# Mutating a nanobody against phytanoyl-CoA dioxygenase

A lone arginine, set on a helix among loops and strands, is the most distinctive residue of this site on bacterial phytanoyl-CoA dioxygenase. Every structure and binding outcome here is predicted by computation, not measured.

Target sequence: MDTDCIAHEETFLKLFESKKLFSFFEMYFNERALTFDHKWLRAIFPGGYIGLHFDNVYMGRGSGQVHTVWNPIGDINTELGTLVVNVGSHQKRKNQLIESYGMIDVDRDNMEGWYSHDPREYTEKYGGQWQTSNINADDIIIITMFTMHCSTLNVTDGNRYSRDIRFQPASDSVDERWYGKDRFGHPAFCFGFRRLRSHQ

Starting nanobody: EVQLVESGGGLVQPGGSLRLSCTTSTSISPFYYVGWYRQAPGKQRELVASIEIFDIIYYADSMKGRFTISRDNARNTVFLEMNNLTTEDTAVYYCNARPPIGPYKTEPYWGQGTQVTVSS

Predicted structure:
């Protein structure tokens, strides 16, 4: 059973309140939850898309149990650049990907963090299916650090906006780039990098 | 530079069928998006159907059930099968391809179009 994505459950798609999200994750982790202080706003401009990646390459200096709550800002359909996720990858082959591409740290390695612009390369090697839907403004999607994902192409004249919020077990180590009083104040984490740029 | 050549247009009676082809000068395997558009005289160009690199297919509401988009990467060709045609389908049909120029952007290319005329 693939547990990389908790997307599209009606109850999860309607979770919108911060208190409800904490209650959900504390029940899910069976311990106290921690959310990152940094919040992500993403934009896809006309003619744009977000390339294939998983999030560990951006926030892998702490817990491996970070979960992303993806929130649309407005209704998002396939013409606007909706979220696309891979479900059902071959676990043993995916472990090889985690030990290669997954060892990238975009800030240490000065890289953009995408795996490939051709998602068929991924499915040919690792299997799974690409899943997406039209997403209503009140929906949420929850993915893990190792869920391969990307977007459809924005072929409209409008912008696609979304927001990412991250949760982890409070007992796990934290990636200090995204949490703490001095996040982005630490010299190693502040140089020339922000995840809240409109073009991710 | 990518060149697109549409073909397969022509004159057909109502209720008839046509198969349009869009052939590219380079491989279509890396193209993130290929779409069929049409423009009738005096009207704006409108999306008819599209296929993305994930094989995610879109059809405009009025084309659902009548039109089928597909691609053949080995022949660098995207097809539009059009069935049960009506005079409202008379237009110039254009192919649009949008190859990636990085992990965040694509660049659009258009063909010169092929005429479809449905005449009773």
């Amino acid at each position: 059973m693939d547990t990389d994505c908790i997307a599209h459950e009606e109850t999860f798609l309607k979770l919108f309140e911060s208190k409800k999200l904490f209650s959900f994750f504390e029940m899910y982790f069976n311990e106290r939850a921690l959310t990152f202080d940094h919040k992500w706003l993403r934009a896809i401009f006309p003619g744009g898309y977000i390339g294939l990646h998983f999030d560990n390459v951006y926030m892998g200096r702490g817990s491996g149990q970070v979960h992303t709550v993806w929130n649309p800002i407005g209704d998002i359909n396939t013409e606007l650049g909706t979220l696309v996720v891979n479900v059902g990858s071959h676990q043993k082959r995916k472990n090889q990907l985690i030990e290669s591409y997954g060892m990238i740290d975009v800030d240490r390695d000065n890289m953009e963090g995408w795996y490939s612009h051709d998602p068929r390369e991924y499915t040919e090697k690792y299997g799974g299916q690409w899943q997406t839907s039209n997403i209503n403004a009140d929906d949420i999607i929850i993915i893990t650090m190792f869920t391969m994902h990307c977007s459809t192409l924005n072929v409209t004249d409008g912008n696609r906006y979304s927001r990412d919020i991250r949760f982890q077990p409070a007992s796990d180590s934290v990636d200090e780039r995204w949490y703490g009083k001095d996040r982005f104040g630490h010299p190693a984490f502040c140089f020339g990098f922000r995840r809240l740029r409109s073009h991710q | 530079e990518v060149q697109l050549v549409e073909s397969g247009g022509g004159l057909v009676q109502p209720g008839g069928s046509l198969r349009l082809s869009c052939t590219t000068s380079t491989s279509i395997s890396p193209f993130y998006y290929v779409g069929w558009y049409r423009q009738a005289p005096g009207k704006q160009r409108e999306l008819v159907a599209s296929i993305e690199i994930f094989d995610i297919i879109y059809y405009a509401d009025s084309m659902k059930g009548r039109f089928t988009i597909s691609r053949d990467n080995a022949r660098n060709t995207v097809f539009l099968e059009m069935n049960n045609l009506t005079t409202e389908d008379t237009a110039v049909y254009y192919c649009n391809a949008r190859p990636p120029i990085g992990p965040y952007k694509t660049e659009p290319y258009w063909g010169q179009g092929t005429q479809v005329t449905v005449s009773s």

Numbering is sequential along each chain, with no antibody scheme, and residues are the nanobody's unless labelled as the target's. Each step is compared with the reference, the best design so far.

## CDR2 and CDR3 at the helix and loops

Step 1 is I53→L/G102→E, and the modelled interaction gets much weaker. In the reference, I53 of CDR2 rests against target P119 and R120, while the backbone of G102 in CDR3 hydrogen-bonds to target Y49. The variant cannot be placed reliably, and either mutation could be responsible.

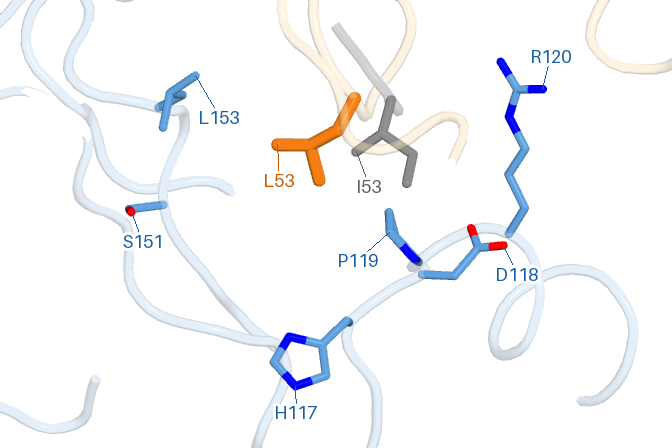
I53→L near target H117, P119 and R120, with the old side chain gray, the new one orange and target residues blue. Here and below, any dashes link polar atoms that lie close in one sampled model; only those that persist from model to model count as bonds in the text.

Step 2, I53→T alone, also greatly weakens the modelled interaction. No dependable pose emerges. Threonine keeps isoleucine's branching but is smaller and polar, so it probably covers target P119 less well.

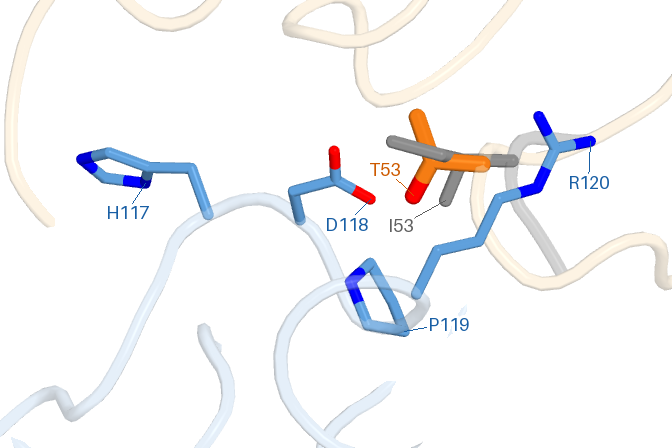
I53→T beside target H117, D118, P119 and R120.

With T106→L in step 3, the modelled interaction gets weaker. Leucine still lies against target Y49 and L153, but this CDR3 position loses its backbone and side-chain hydrogen bonds to target G47, and P103 leaves target W114. A bulkier residue may hold the loop away.

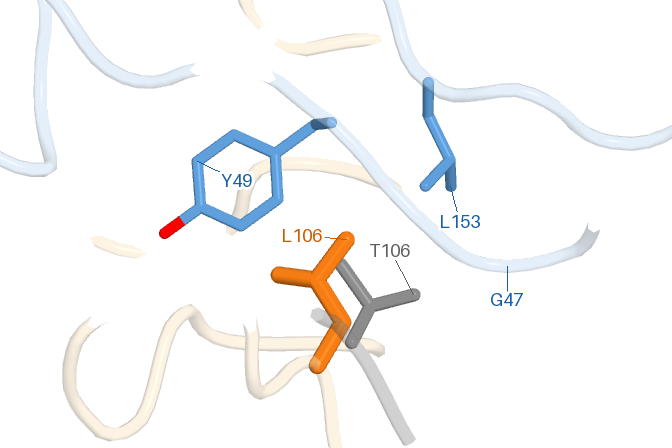
T106→L with target G47, Y49 and L153.

Step 4 pairs E52→S/I53→F and gives a much weaker modelled interaction. E52 only grazes target T78, T152 and L153, so a poor fit of the new ring against the helix is a reasonable suspicion. With paired mutations and no trustworthy pose, it stays a suspicion.

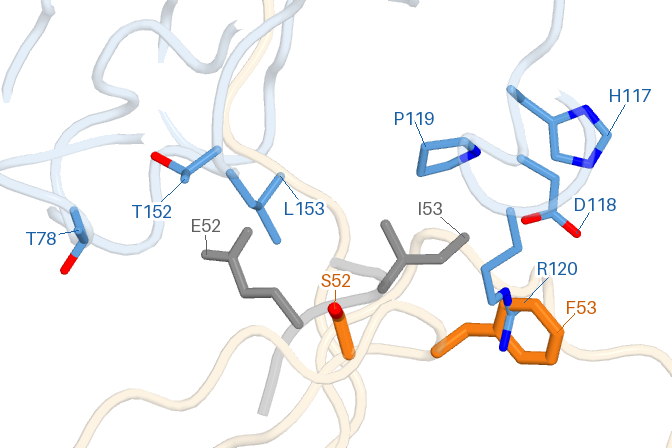
E52→S/I53→F laid onto the reference pose, near target T78, P119, R120 and T152.

The modelled interaction weakens sharply with G102→Q in step 5. The binding geometry becomes uncertain. Glycine may permit a backbone shape needed for its hydrogen bond to target Y49, which would also fit step 1.

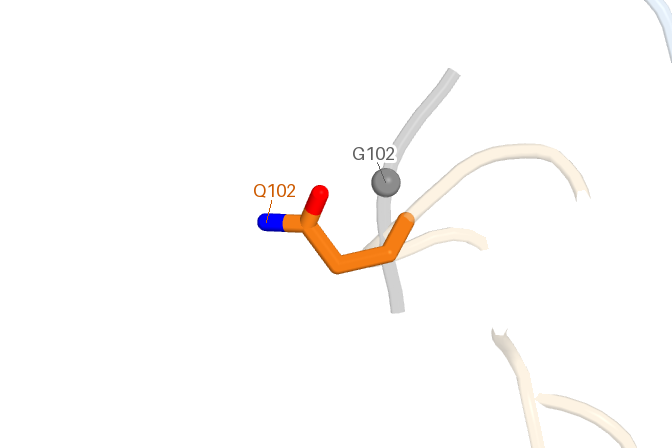
G102→Q, with no target residue close enough to be drawn.

Step 6, F54→W/R98→I, leaves the modelled interaction far weaker, with no credible pose. F54 normally sits in a hydrophobic patch of target V84, P119, W130 and C150, and R98 of CDR3 leans on target L153. Tryptophan may be too large or isoleucine too short, but the effects cannot be separated.

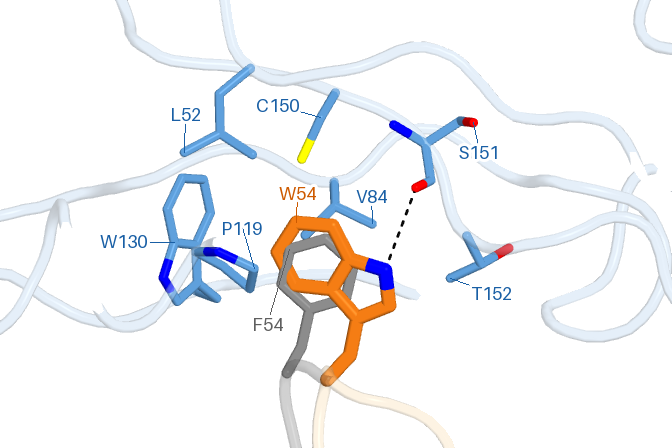
F54→W among target V84, P119, W130 and C150.

## The arginine and the nonpolar surfaces

In step 7, P30→D/R98→Y makes the modelled interaction stronger and becomes the reference. Where P30 of CDR1 only skims target H117 and R120, aspartate forms a salt bridge with that arginine. Y98 keeps the contact with target L153 and extends to target V155.

Nearby, Y32 trades its contacts with target S151, T152 and L153 for a hydrogen bond to target Y49, and Y104 meets target H117. Both charge pairing and wider nonpolar coverage could contribute.

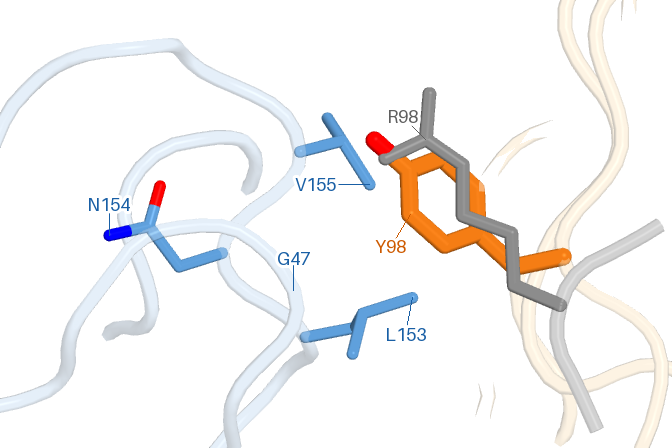
R98→Y near target G47, L153, N154 and V155.

Y98→L follows in step 8, and the modelled interaction is much weaker. The nanobody no longer settles convincingly. Hydrophobicity alone seems insufficient here: spanning target L153 and V155 may take the reach of a flat ring.

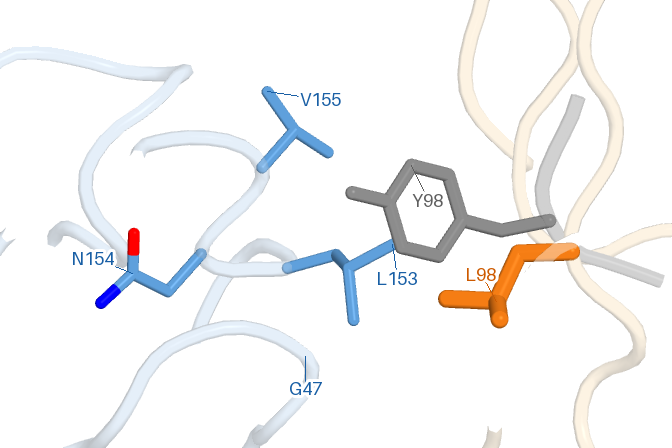
Y98→L near target G47, L153, N154 and V155.

Step 9 combines I56→F/Y58→N/T106→S for a stronger modelled interaction, and all three carry forward. In CDR2, I56 has only marginal contact with target T132 and T152, whereas phenylalanine lies across these and target V84, W130 and Q131. N58 hydrogen-bonds to target T78, which the tyrosine merely brushes.

S106 keeps target L153 and restores the backbone hydrogen bond to target G47, absent from the previous reference. Y32 and I53 regain target L153 and R120 respectively, and Y98 hydrogen-bonds to the backbone of target V155. Filling the hydrophobic patch is an appealing explanation, although no mutation is isolated.

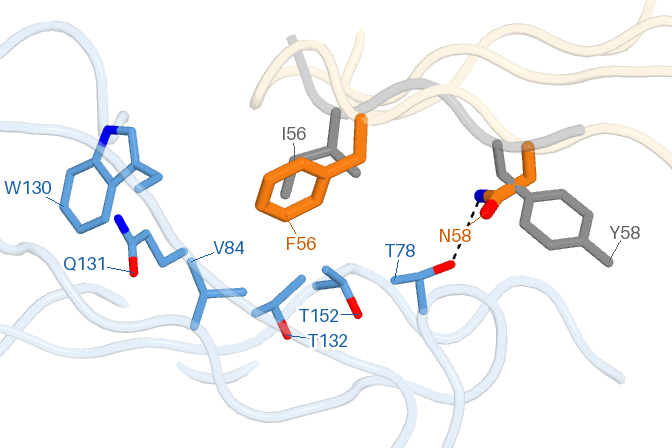
I56→F/Y58→N with target T78, V84, W130, T132 and T152.

E52→N, step 10, strengthens the modelled interaction and is kept. The contacts do not explain this: asparagine touches target T152 less than glutamate does, I53 loses target R120, and Y104 loses a backbone hydrogen bond to target Y49. Removing a negative charge near target E79 might help.

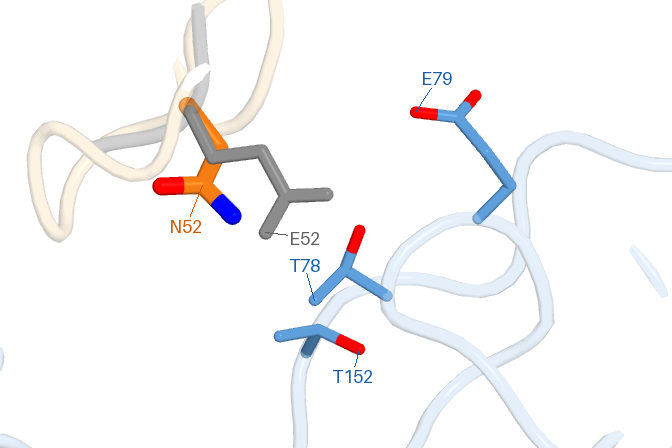
E52→N beside target T78, E79 and T152.

## The tyrosines and the target's acidic loops

Step 11 is Y33→W, which makes the modelled interaction far weaker. Y33 of CDR1 contacts target E79 and V155 and hydrogen-bonds to the glutamate. Tryptophan retains only target V155, suggesting that the tyrosine hydroxyl matters more than extra ring area.

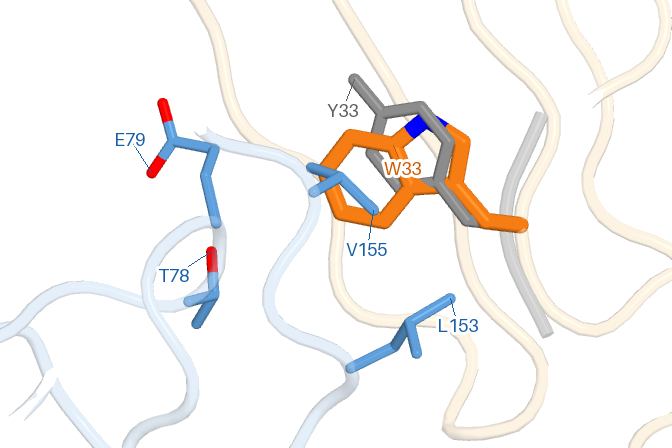
Y33→W near target T78, E79, L153 and V155.

With Y33→P/Y104→R/S106→P in step 12, the modelled interaction weakens greatly. P33 touches target L153 and V155 but gives up target E79. Y104 of CDR3 hydrogen-bonds to target E112 and nestles against target W114 and F191, while arginine finds no lasting partner.

P106, which has no backbone NH, loses the bond to target G47. Y32 also leaves target Y49, although I53 recovers target R120. Any of the losses could matter.

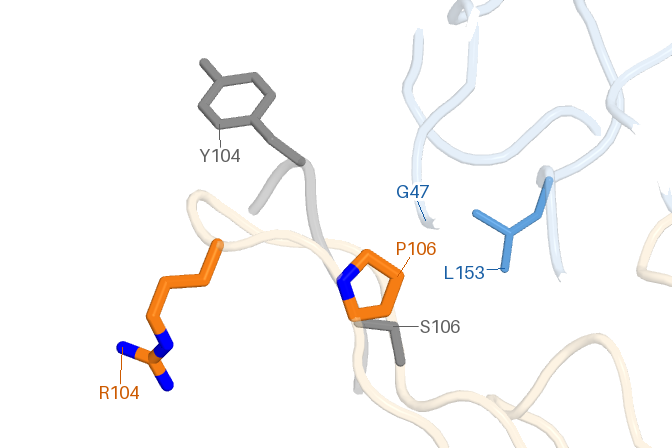
Y104→R/S106→P near target G47 and L153, with the old binder laid onto the new pose.

Step 13, K105→T, leaves the modelled interaction essentially unchanged, so the reference keeps lysine. Both side chains only skim the target loop from G47 to Y49, so this CDR3 position probably contributes little.

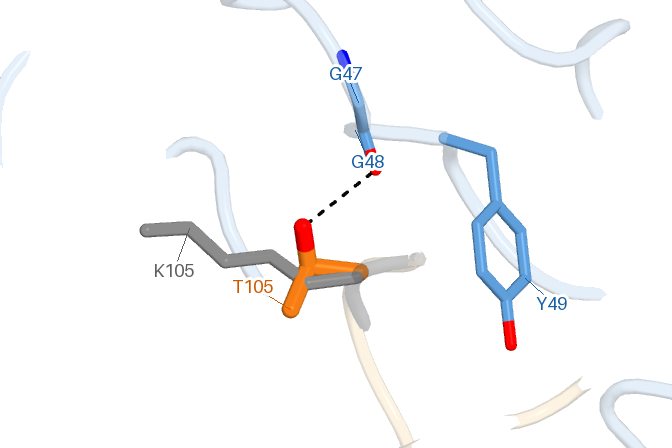
K105→T beside target G47, G48 and Y49.

## The middle and rim of the site

The modelled interaction gets weaker with N52→Q in step 14. Glutamine gains contacts, pressing on target T152 and L153 and hydrogen-bonding to the backbones of target T78 and L153, while Y104 adds packing against target E112. However, F54 and F56 both lose target T152, and the salt bridge from D30 to target R120 breaks. The longer side chain seems to gain at its neighbours' expense.

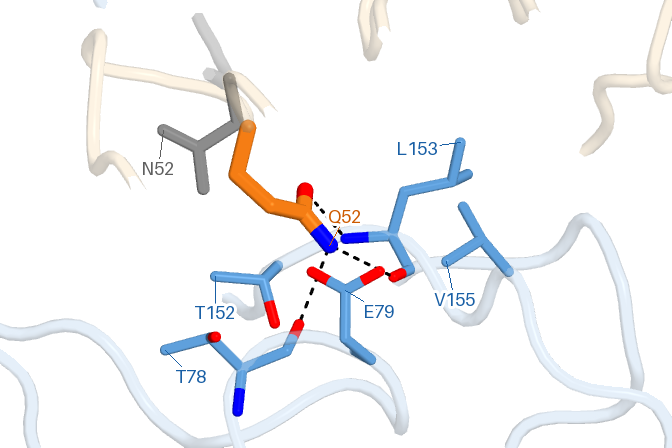
N52→Q among target T78, E79, T152 and L153.

Step 15, P103→I/Y104→I, yields a much weaker modelled interaction. P103 has only a glancing contact with target Y49, but Y104 engages target E112, W114 and F191. The pose shifts, putting both isoleucines near target I140 and I104 against target L21. D30, Y32 and S106 lose their links to target R120, L153 and G47 respectively. Losing either the aromatic anchor or proline's rigidity could explain the move.

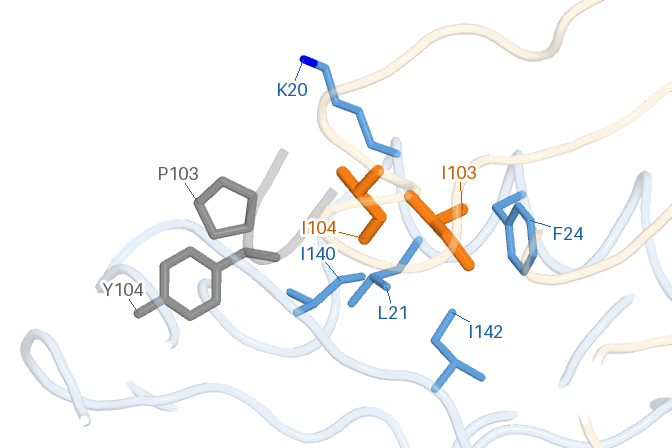
P103→I/Y104→I near target L21, F24 and I140, with the old binder laid onto the new pose.

After D30→E in step 16, the modelled interaction is about the same, and aspartate stays. Glutamate reduces the salt bridge with target R120 to a faint contact, but also avoids the close approach to negatively charged target D118. The two effects may cancel.

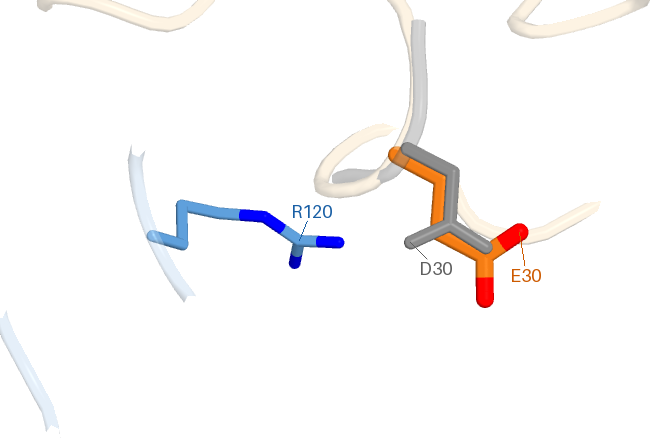
D30→E beside target R120.

Step 17 is S29→L, and the modelled interaction becomes far weaker. S29 of CDR1 hydrogen-bonds to target R120 through both backbone and side chain. Leucine lacks the hydroxyl and may crowd the arginine, though there is no reliable pose to confirm it.

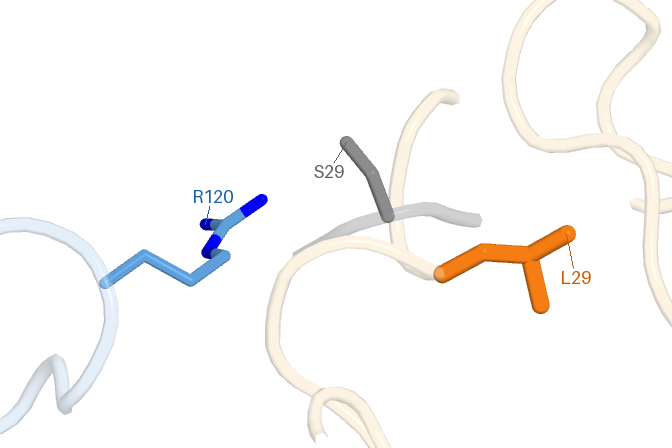
S29→L laid onto the reference pose, beside target R120.

## What the target wants from a binder

The best design is the reference from step 10, carrying P30→D/E52→N/I56→F/Y58→N/R98→Y/T106→S. Its modelled interaction is much stronger than the starting nanobody's, and its interface is confidently predicted.

Final nanobody: EVQLVESGGGLVQPGGSLRLSCTTSTSISDFYYVGWYRQAPGKQRELVASINIFDFINYADSMKGRFTISRDNARNTVFLEMNNLTTEDTAVYYCNAYPPIGPYKSEPYWGQGTQVTVSS

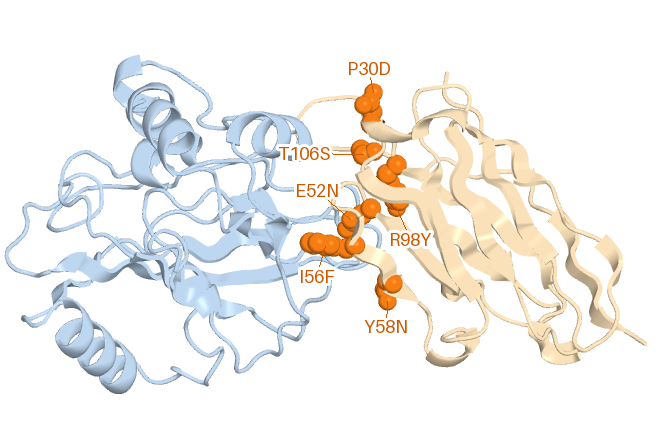
The final complex, with the target pale blue, the binder pale orange and side chains that differ from the start as orange spheres.

The predictions favor aromatic rings on the nonpolar surfaces: F54 and F56 over target V84 and W130, Y98 across target L153 and V155, and Y104 against target W114 and F191. Isoleucine at 53 suits target P119.

Around these, they favor well-placed polar groups. S29 and D30 meet target R120, Y32 bonds to target Y49, and Y33, S50 and N58 all hydrogen-bond to target E79 in the final model. Short polar residues do best at 52 and 106, while threonine at 105 and glutamate at 30 are tolerated.

The predictions argue against replacing G102, adding bulk at 29, 52 or 106, and exchanging the tyrosines at 33 or 98 for other hydrophobic residues. They also disfavor new contacts that displace those of neighbouring residues.